User: The target is the bacteriocin immunity protein of Lactobacillus porci, possibly one domain of it: MEEKAKLNLLEKYNLTDSEEKALVIDAVSAINRGENKFKVLHGLAFALTALRMNQELSDGAKDLLNYLNKPDINAELEKMDVVFVAE

The starting design is an 83-residue minibinder: SAAEAVALYEMSNPPKLTVDRLYDSLEAVKKTGDPELLRAYARQKTRFINFVLARLKKEPSPEWTKRIPDFKKIRAELKAILA

This is the structural model for those sequences.
């Protein structure tokens, strides 16, 4: 109904590692199919945290994880549509 | 482990939704045209599917068991990618 900002995670965050990119693509695909973006992105934060246990995250992935862990993240996400760049 | 915790979180979704997500995200990754990304995806999801199948041997679930053929079919596709 109201206009929403577009959040393109692959464009906004410079992910230099293929496992990081794969996790993000999985999450965005789920949201685009109609899954609950709040649950999906909480799961993405969990997956990035798990990946960090095995390897150093790229700077972009660290920034993404910090963003997803913000206390007010759900209020921010409510104002946004999560999108792919190139269909 | 952290990887097991992530897999359990993913299993909190209905199994049909999980299968549908795997197909959709595989297609999205293929469209990137990035072979290293495709292999990374295939490794991540093979580990997930192996965890699911092993867990169902210990803790069967009718709805998840019904989808075992789907999970095995996807795993075969991922194995072909990794070959």
């Amino acid at each position: 109904m109201e206009e929403k900002a577009k959040l393109n995670l692959l464009e906004k965050y410079n992910l230099t590692d293929s496992e990081e990119k794969a996790l993000v693509i999985d999450a965005v695909s789920a949201i685009n199919r109609g899954e609950n973006k709040f649950k999906v992105l909480h799961g993405l934060a969990f997956a990035l945290t798990a990946l960090r246990m095995n390897q150093e995250l790229s700077d972009g992935a660290k920034d993404l994880l910090n963003y997803l862990n913000k206390p007010d993240i759900n209020a921010e996400l409510e104002k946004m549509d999560v999108v792919f760049v190139a269909e | 482990s952290a990887a097991e915790a992530v897999a359990l979180y993913e299993m909190s979704n209905p199994p049909k939704l999980t299968v549908d997500r795997l197909y959709d995200s595989l297609e999205a990754v293929k469209k990137t045209g990035d072979p290293e990304l495709l292999r990374a995806y295939a490794r991540q999801k093979t580990r997930f599917i192996n965890f699911v199948l092993a867990r169902l041997k210990k803790e069967p679930s009718p709805e998840w068991t019904k989808r075992i053929p789907d999970f095995k079919k996807i795993r075969a596709e991922l194995k072909a990618i990794l070959a």

Where do they meet?

Reply: All structures and binding effects here are computed predictions, not experimental measurements. The site is mostly helical. Binder helix 1 lies against target Phe46 and its neighbors, helix 2 runs past target Asp26, Arg33 and Glu35, and helix 3 covers the area around target Glu19 and Ala22. Each round mutates the template, meaning the best design so far.

User: What does L17R/D20E/K45S do?

Reply: Binder Leu17 rests against target Glu35, Asp20 against target Arg33, and Lys45 forms a salt bridge with target Asp26. The modelled interface deteriorates sharply, leaving no reliable pose. Losing the bridge may contribute, but the mutations cannot be separated.

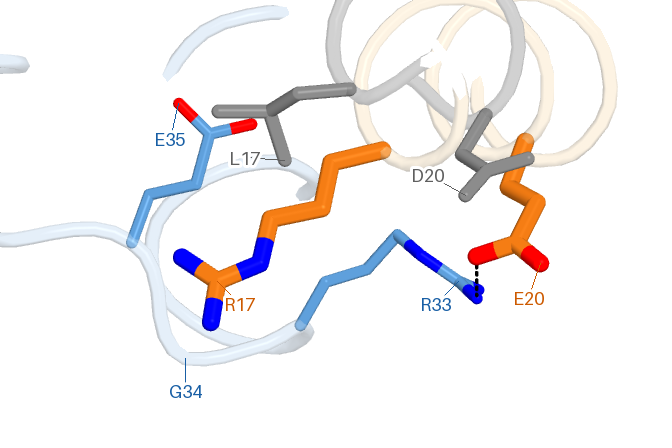
L17R/D20E near target Arg33 and Glu35, with old side chains gray, new ones orange and target residues blue. Here and below, any dashes link polar atoms that lie close in one sampled model; only those that persist from model to model count as bonds in the text.

User: And A2M/A40L?

Reply: Binder Ala2 touches target Ala50 and Met53, while Ala40 touches target Ser18 and Glu19. The predicted loss is large, and the binder cannot be placed with confidence. One or both sites may lack room for a bigger side chain.

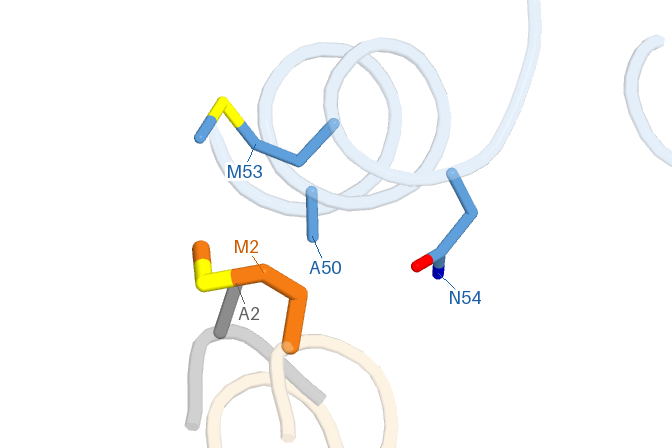
A2M beside target Ala50, Met53 and Asn54.

User: What about L17R/L37K?

Reply: Binder Leu17 contacts target Glu35, and Leu37 sits on target Ser18, Lys21 and Ala22. This is a far poorer predicted binder, with no dependable pose. A lysine near target Lys21 could be repelled, though L17R may also be responsible.

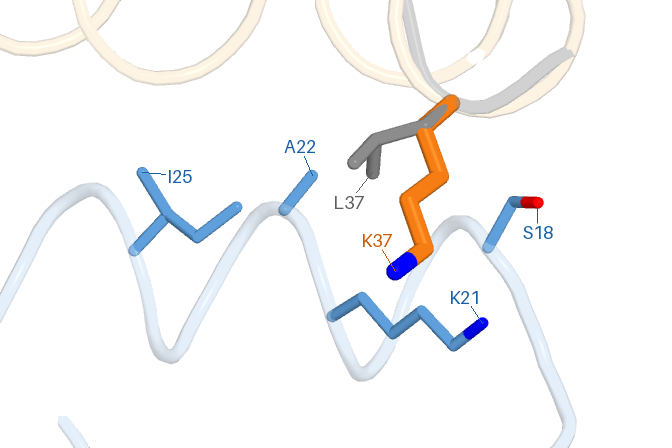
L37K, overlaid on the template's pose, near target Ser18, Lys21, Ala22 and Ile25.

User: How does D34S/R43F/K45N fare?

Reply: Binder Asp34 grazes target Lys21, Arg43 grazes target Glu19, and Lys45 pairs with target Asp26. A large predicted loss follows, and the placement is uncertain. Removing positive charges that face acidic target residues is a plausible cause.

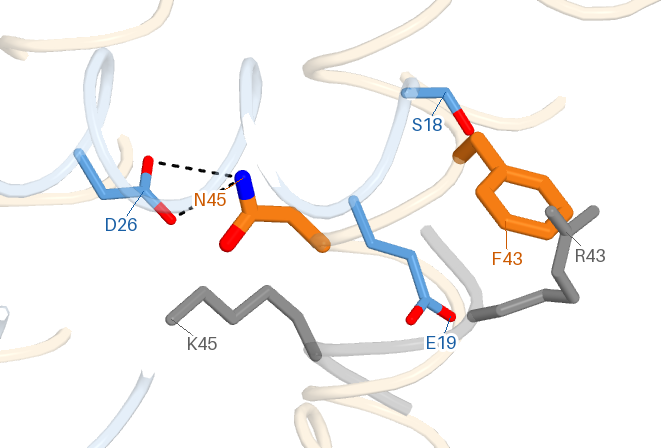
R43F/K45N with target Ser18, Glu19 and Asp26.

User: What happens with Y9P/S12D/R47Y?

Reply: Binder Tyr9 hydrogen-bonds to the target's His42 and Lys39 backbone and lies against its His42, Gly43 and Phe46. Binder Ser12 brushes target Lys39, and Arg47 bridges to target Glu19. The modelled interface deteriorates. None of the new residues holds a steady target contact, and proline may also disturb helix 1.

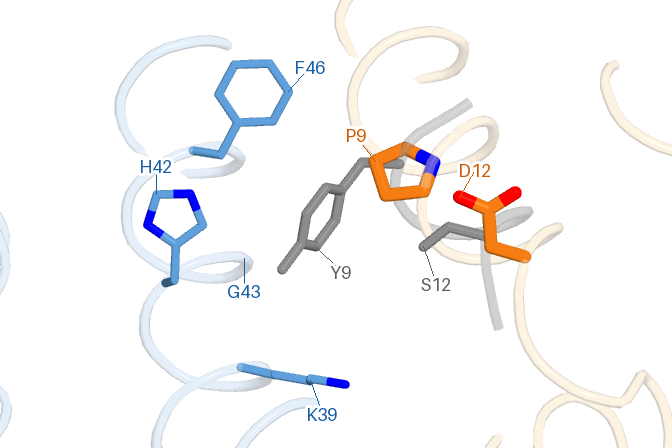
Y9P/S12D near target Lys39, His42, Gly43 and Phe46.

User: And D20K/D24E/K45F?

Reply: Binder Asp20 and Asp24 both touch target Arg33, with Asp24 forming a salt bridge, while Lys45 pairs with target Asp26. The result is a much poorer predicted binder, without a trustworthy pose. Charge matching probably suffers, since lysine arrives beside an arginine and phenylalanine cannot bridge to an aspartate.

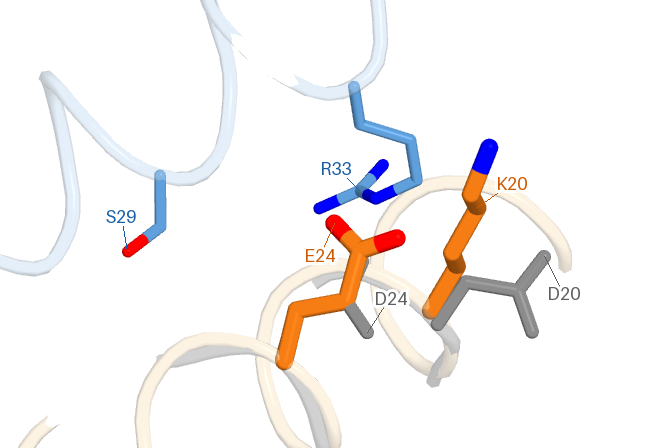
D20K/D24E, overlaid on the template's pose, near target Ser29 and Arg33.

User: What about L17Q/D20P/L37V?

Reply: Binder Leu17 leans on target Glu35, Asp20 on target Arg33, and Leu37 on target Ser18, Lys21 and Ala22. The modelled interface improves, and this becomes the template. Gln17 hydrogen-bonds to target Arg33 and, through its own backbone, to target Glu35. Pro20 only skims target Arg33, and Val37 keeps leucine's partners. Glutamine may suit this charged patch better, though its effect is not isolated.

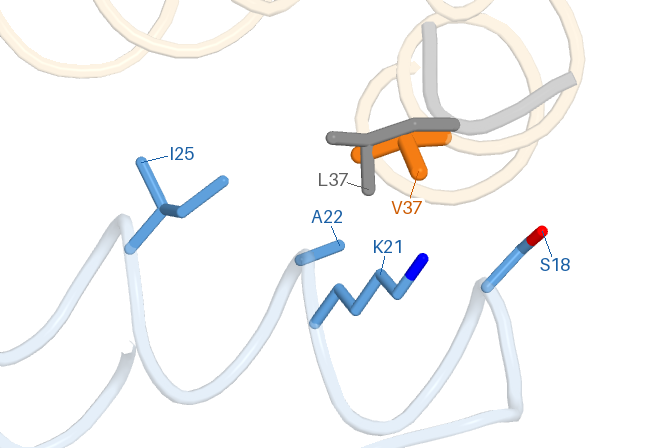
L37V beside target Ser18, Lys21, Ala22 and Ile25.

User: What does P20Y/A28F/Q44W do?

Reply: Binder Pro20 hardly reaches target Arg33, and Ala28 touches target Phe84. Binder Gln44 lies against target Glu19 and Leu23, hydrogen-bonding to that glutamate's side chain and backbone. The predicted loss is large. Tyr20 meets target Arg33 and Phe28 adds target Ile25 and Ser29, but Trp44 retains only target Leu23. The added packing apparently cannot replace the lost hydrogen bonds.

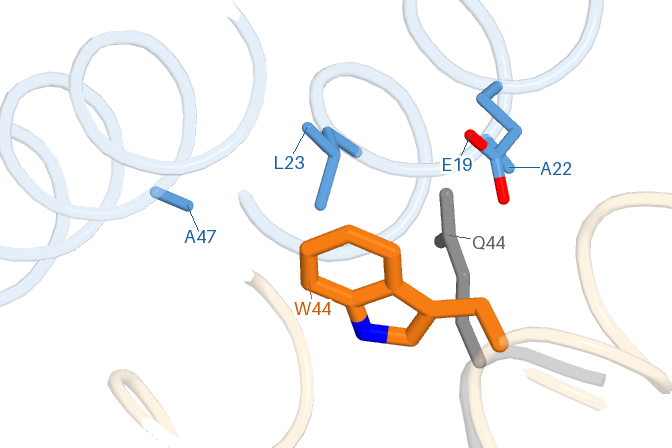
Q44W among target Glu19, Ala22, Leu23 and Ala47.

User: And R43N/Q44R?

Reply: In this template, binder Arg43 forms a salt bridge with target Glu19, alongside the hydrogen bonds from Gln44. The variant is a poorer predicted binder. Asn43 loses steady contact, while Arg44 takes over the bridge and touches target Leu23. Moving the charge seems not to compensate for glutamine's hydrogen bonds.

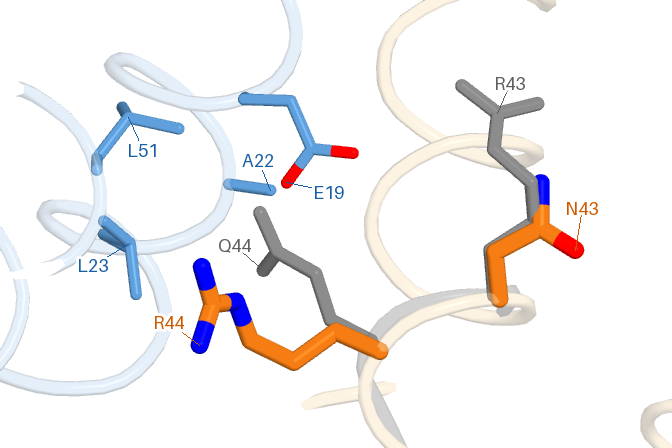
R43N/Q44R near target Glu19, Ala22 and Leu23.

User: How does P15L/E36D/V37L fare?

Reply: Binder Pro15 touches target Glu35, Glu36 grazes target Ser18, and Val37 covers target Ser18, Lys21 and Ala22. The modelled interface is essentially unchanged, so the template stays. Leu15 additionally reaches target Lys39 and Val40, while Asp36 and Leu37 keep the same partners. This hints that the earlier predicted gain owes more to binder position 17 or 20 than to 37.

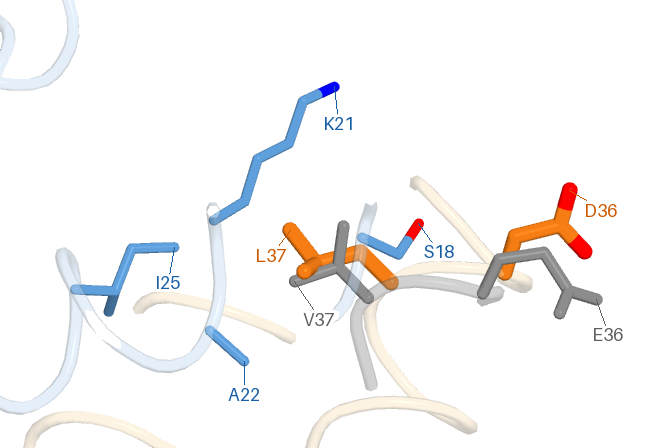
E36D/V37L with target Ser18, Lys21, Ala22 and Ile25.

User: What about A5R/D24M/Q44M?

Reply: Binder Ala5 sits on target Phe46, Asp24 bridges to target Arg33, and Gln44 hydrogen-bonds to target Glu19. Here the modelled interface deteriorates greatly. Arg5 touches target Phe46 and Ala50. The methionines preserve packing but lose the polar bonds, and binder Arg43 loses its bridge too. Filling the space is probably insufficient at these charged sites.

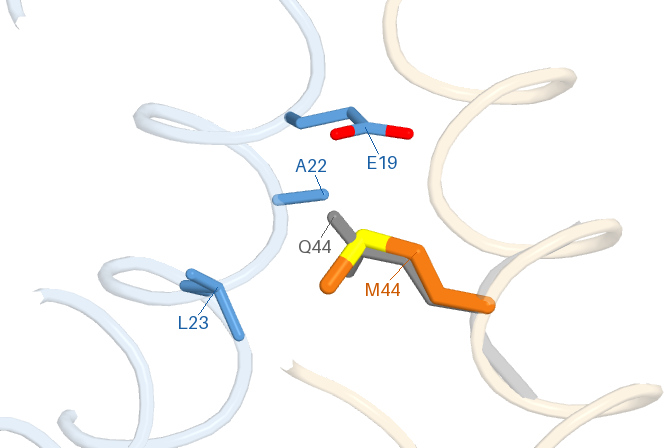
Q44M beside target Glu19, Ala22 and Leu23.

User: And V6M/K66A?

Reply: Binder Val6 now only brushes target Leu23 and Ala47, and Lys66, in helix 4, has no steady target contact. This round brings a large predicted gain, and both mutations enter the template. Met6 settles against target Phe46 and Ala47, while binder Ser12 and Asn13 gain hydrogen bonds to target Lys39. Flexible methionine likely fills the hydrophobic patch better. Ala66 stays off the interface, though an indirect contribution remains possible.

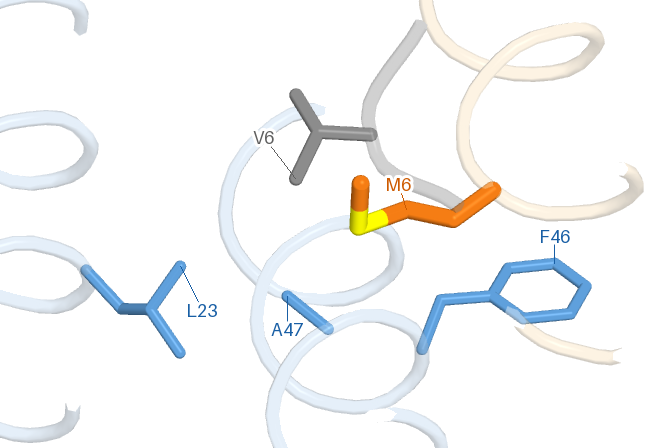
V6M near target Leu23, Phe46 and Ala47.

User: What happens with S25H/R43N/Q44N?

Reply: Binder Ser25 hydrogen-bonds to target Asp26, while Arg43 and Gln44 hold target Glu19. This is a far poorer predicted binder. His25 keeps a bond to target Asp26 and reaches target Ile25 and Ser29, but neither asparagine holds target Glu19, and binder Met6 leaves its hydrophobic partners. Asparagine may be too short to stand in for glutamine.

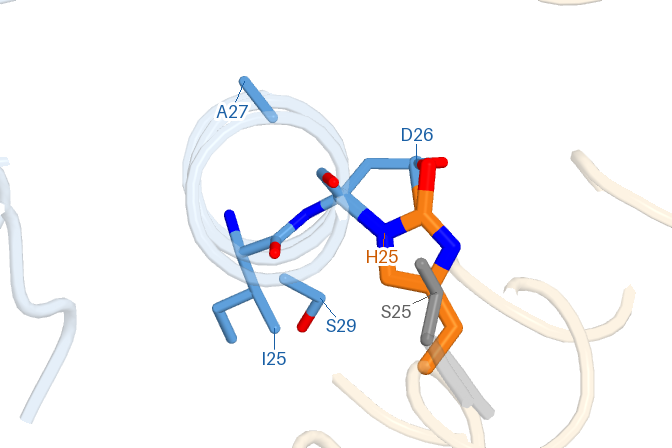
S25H with target Ile25, Asp26, Ala27 and Ser29.

User: What does M6W/Q17Y/A28Y do?

Reply: Binder Met6 lies on target Phe46 and Ala47, Gln17 hydrogen-bonds to target Glu35, and Ala28 touches target Phe84. The modelled interface deteriorates sharply, although each aromatic residue finds additional partners. Trp6 trades target Phe46 for a patch including target Leu23, Asp26 and Leu44, and binder Ser12 and Asn13 lose their bonds to target Lys39. The added bulk may unseat helix 1.

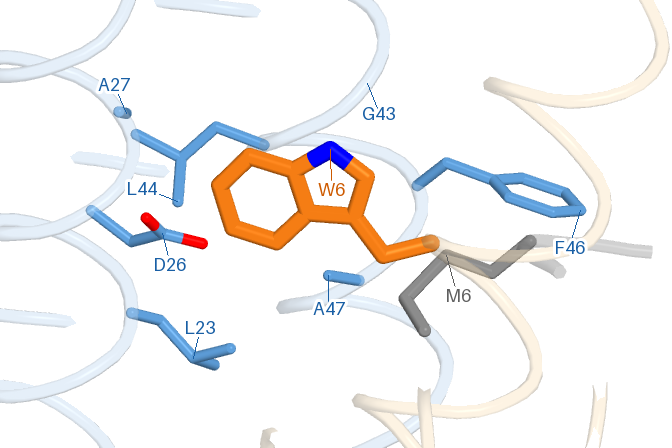
M6W among target Leu23, Asp26, Leu44, Phe46 and Ala47.

User: And S12E/A28Q/Q44R?

Reply: Binder Ser12 bonds to target Lys39, Ala28 contacts target Phe84, and Gln44 bonds to target Glu19. A large predicted loss results. Gln28 keeps its partner, but Glu12 has no steady one and Arg44 touches only target Leu23. Lost hydrogen bonds in helices 1 and 3 are a likely cause.

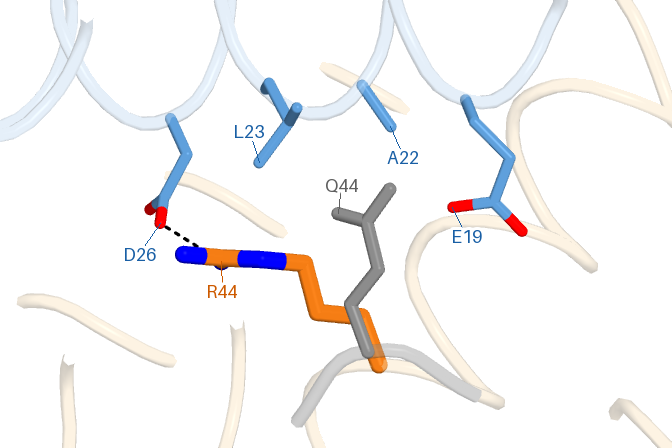
Q44R near target Glu19, Ala22, Leu23 and Asp26.

User: How does A3E/Y41F/K45I fare?

Reply: Binder Ala3 grazes target Ala50, Tyr41 rests on target Asp26, and Lys45 bridges to that same aspartate. The variant is a much poorer predicted binder, and its pose shifts. Glu3 and Ile45 make no lasting contact, while Phe41 only skims target Ala22 and Asp26. Removing a hydroxyl and a positive charge probably leaves the aspartate poorly matched.

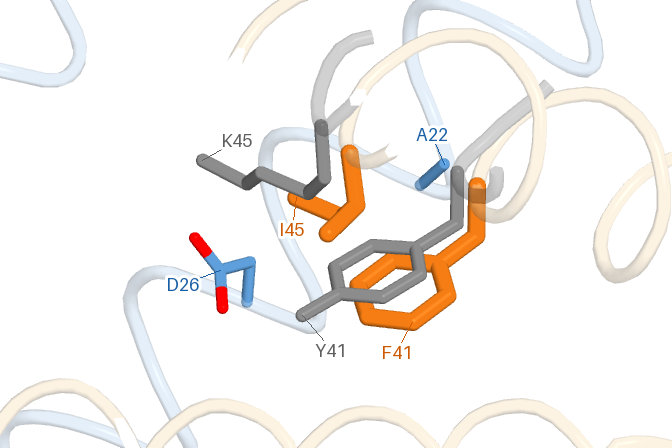
Y41F/K45I beside target Ala22 and Asp26.

User: What about S12E/E36T?

Reply: Binder Ser12 hydrogen-bonds to target Lys39, and Glu36 lightly touches target Ser18. The outcome is a predicted loss. Thr36 remains peripheral, and Glu12 makes no steady contact despite the nearby lysine. Binder Asn13 also loses target Lys39, and Met6 loses target Phe46, suggesting that helix 1 sits less well.

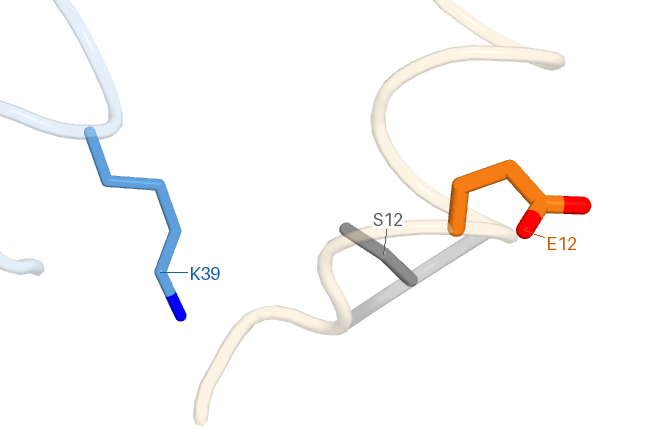
S12E near target Lys39.

User: Which design comes out best overall?

Reply: The one carrying V6M/L17Q/D20P/L37V/K66A, a far better predicted binder than the start, with a confidently modelled interface: SAAEAMALYEMSNPPKQTVPRLYDSLEAVKKTGDPEVLRAYARQKTRFINFVLARLKKEPSPEWTARIPDFKKIRAELKAILA

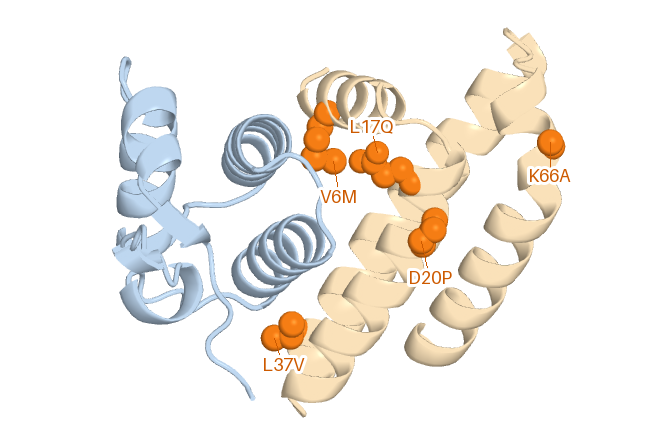
The final complex, with the target pale blue, the binder pale orange and side chains that differ from the start as orange spheres.

User: What does this target want from a binder?

Reply: The predictions favor moderate hydrophobic packing beside well-matched polar contacts, although every round combines mutations, so individual preferences are inferences.

On binder helix 1, they favor a flexible hydrophobic residue like Met6 against target Phe46 and Ala47, aromatic Tyr9 over target His42 and Gly43, and small, neutral Ser12 with neighboring Asn13 bonding to target Lys39. On helix 2, they favor polar Gln17 at target Glu35, acidic Asp24 at target Arg33, and Arg21 and Ser25 at target Asp26. On helix 3, they favor Arg43 and Gln44 at target Glu19 and positively charged Lys45 at target Asp26, while binder position 37 appears to accept valine or leucine.

The predictions argue against replacing binder Gln44 or Lys45, since every variant doing so shows a predicted loss. They also disfavor variants with an acid at binder position 12, proline at 9, or bulky aromatics at 6 and 28. Extra packing seems a poor trade when it costs hydrogen bonds or salt bridges.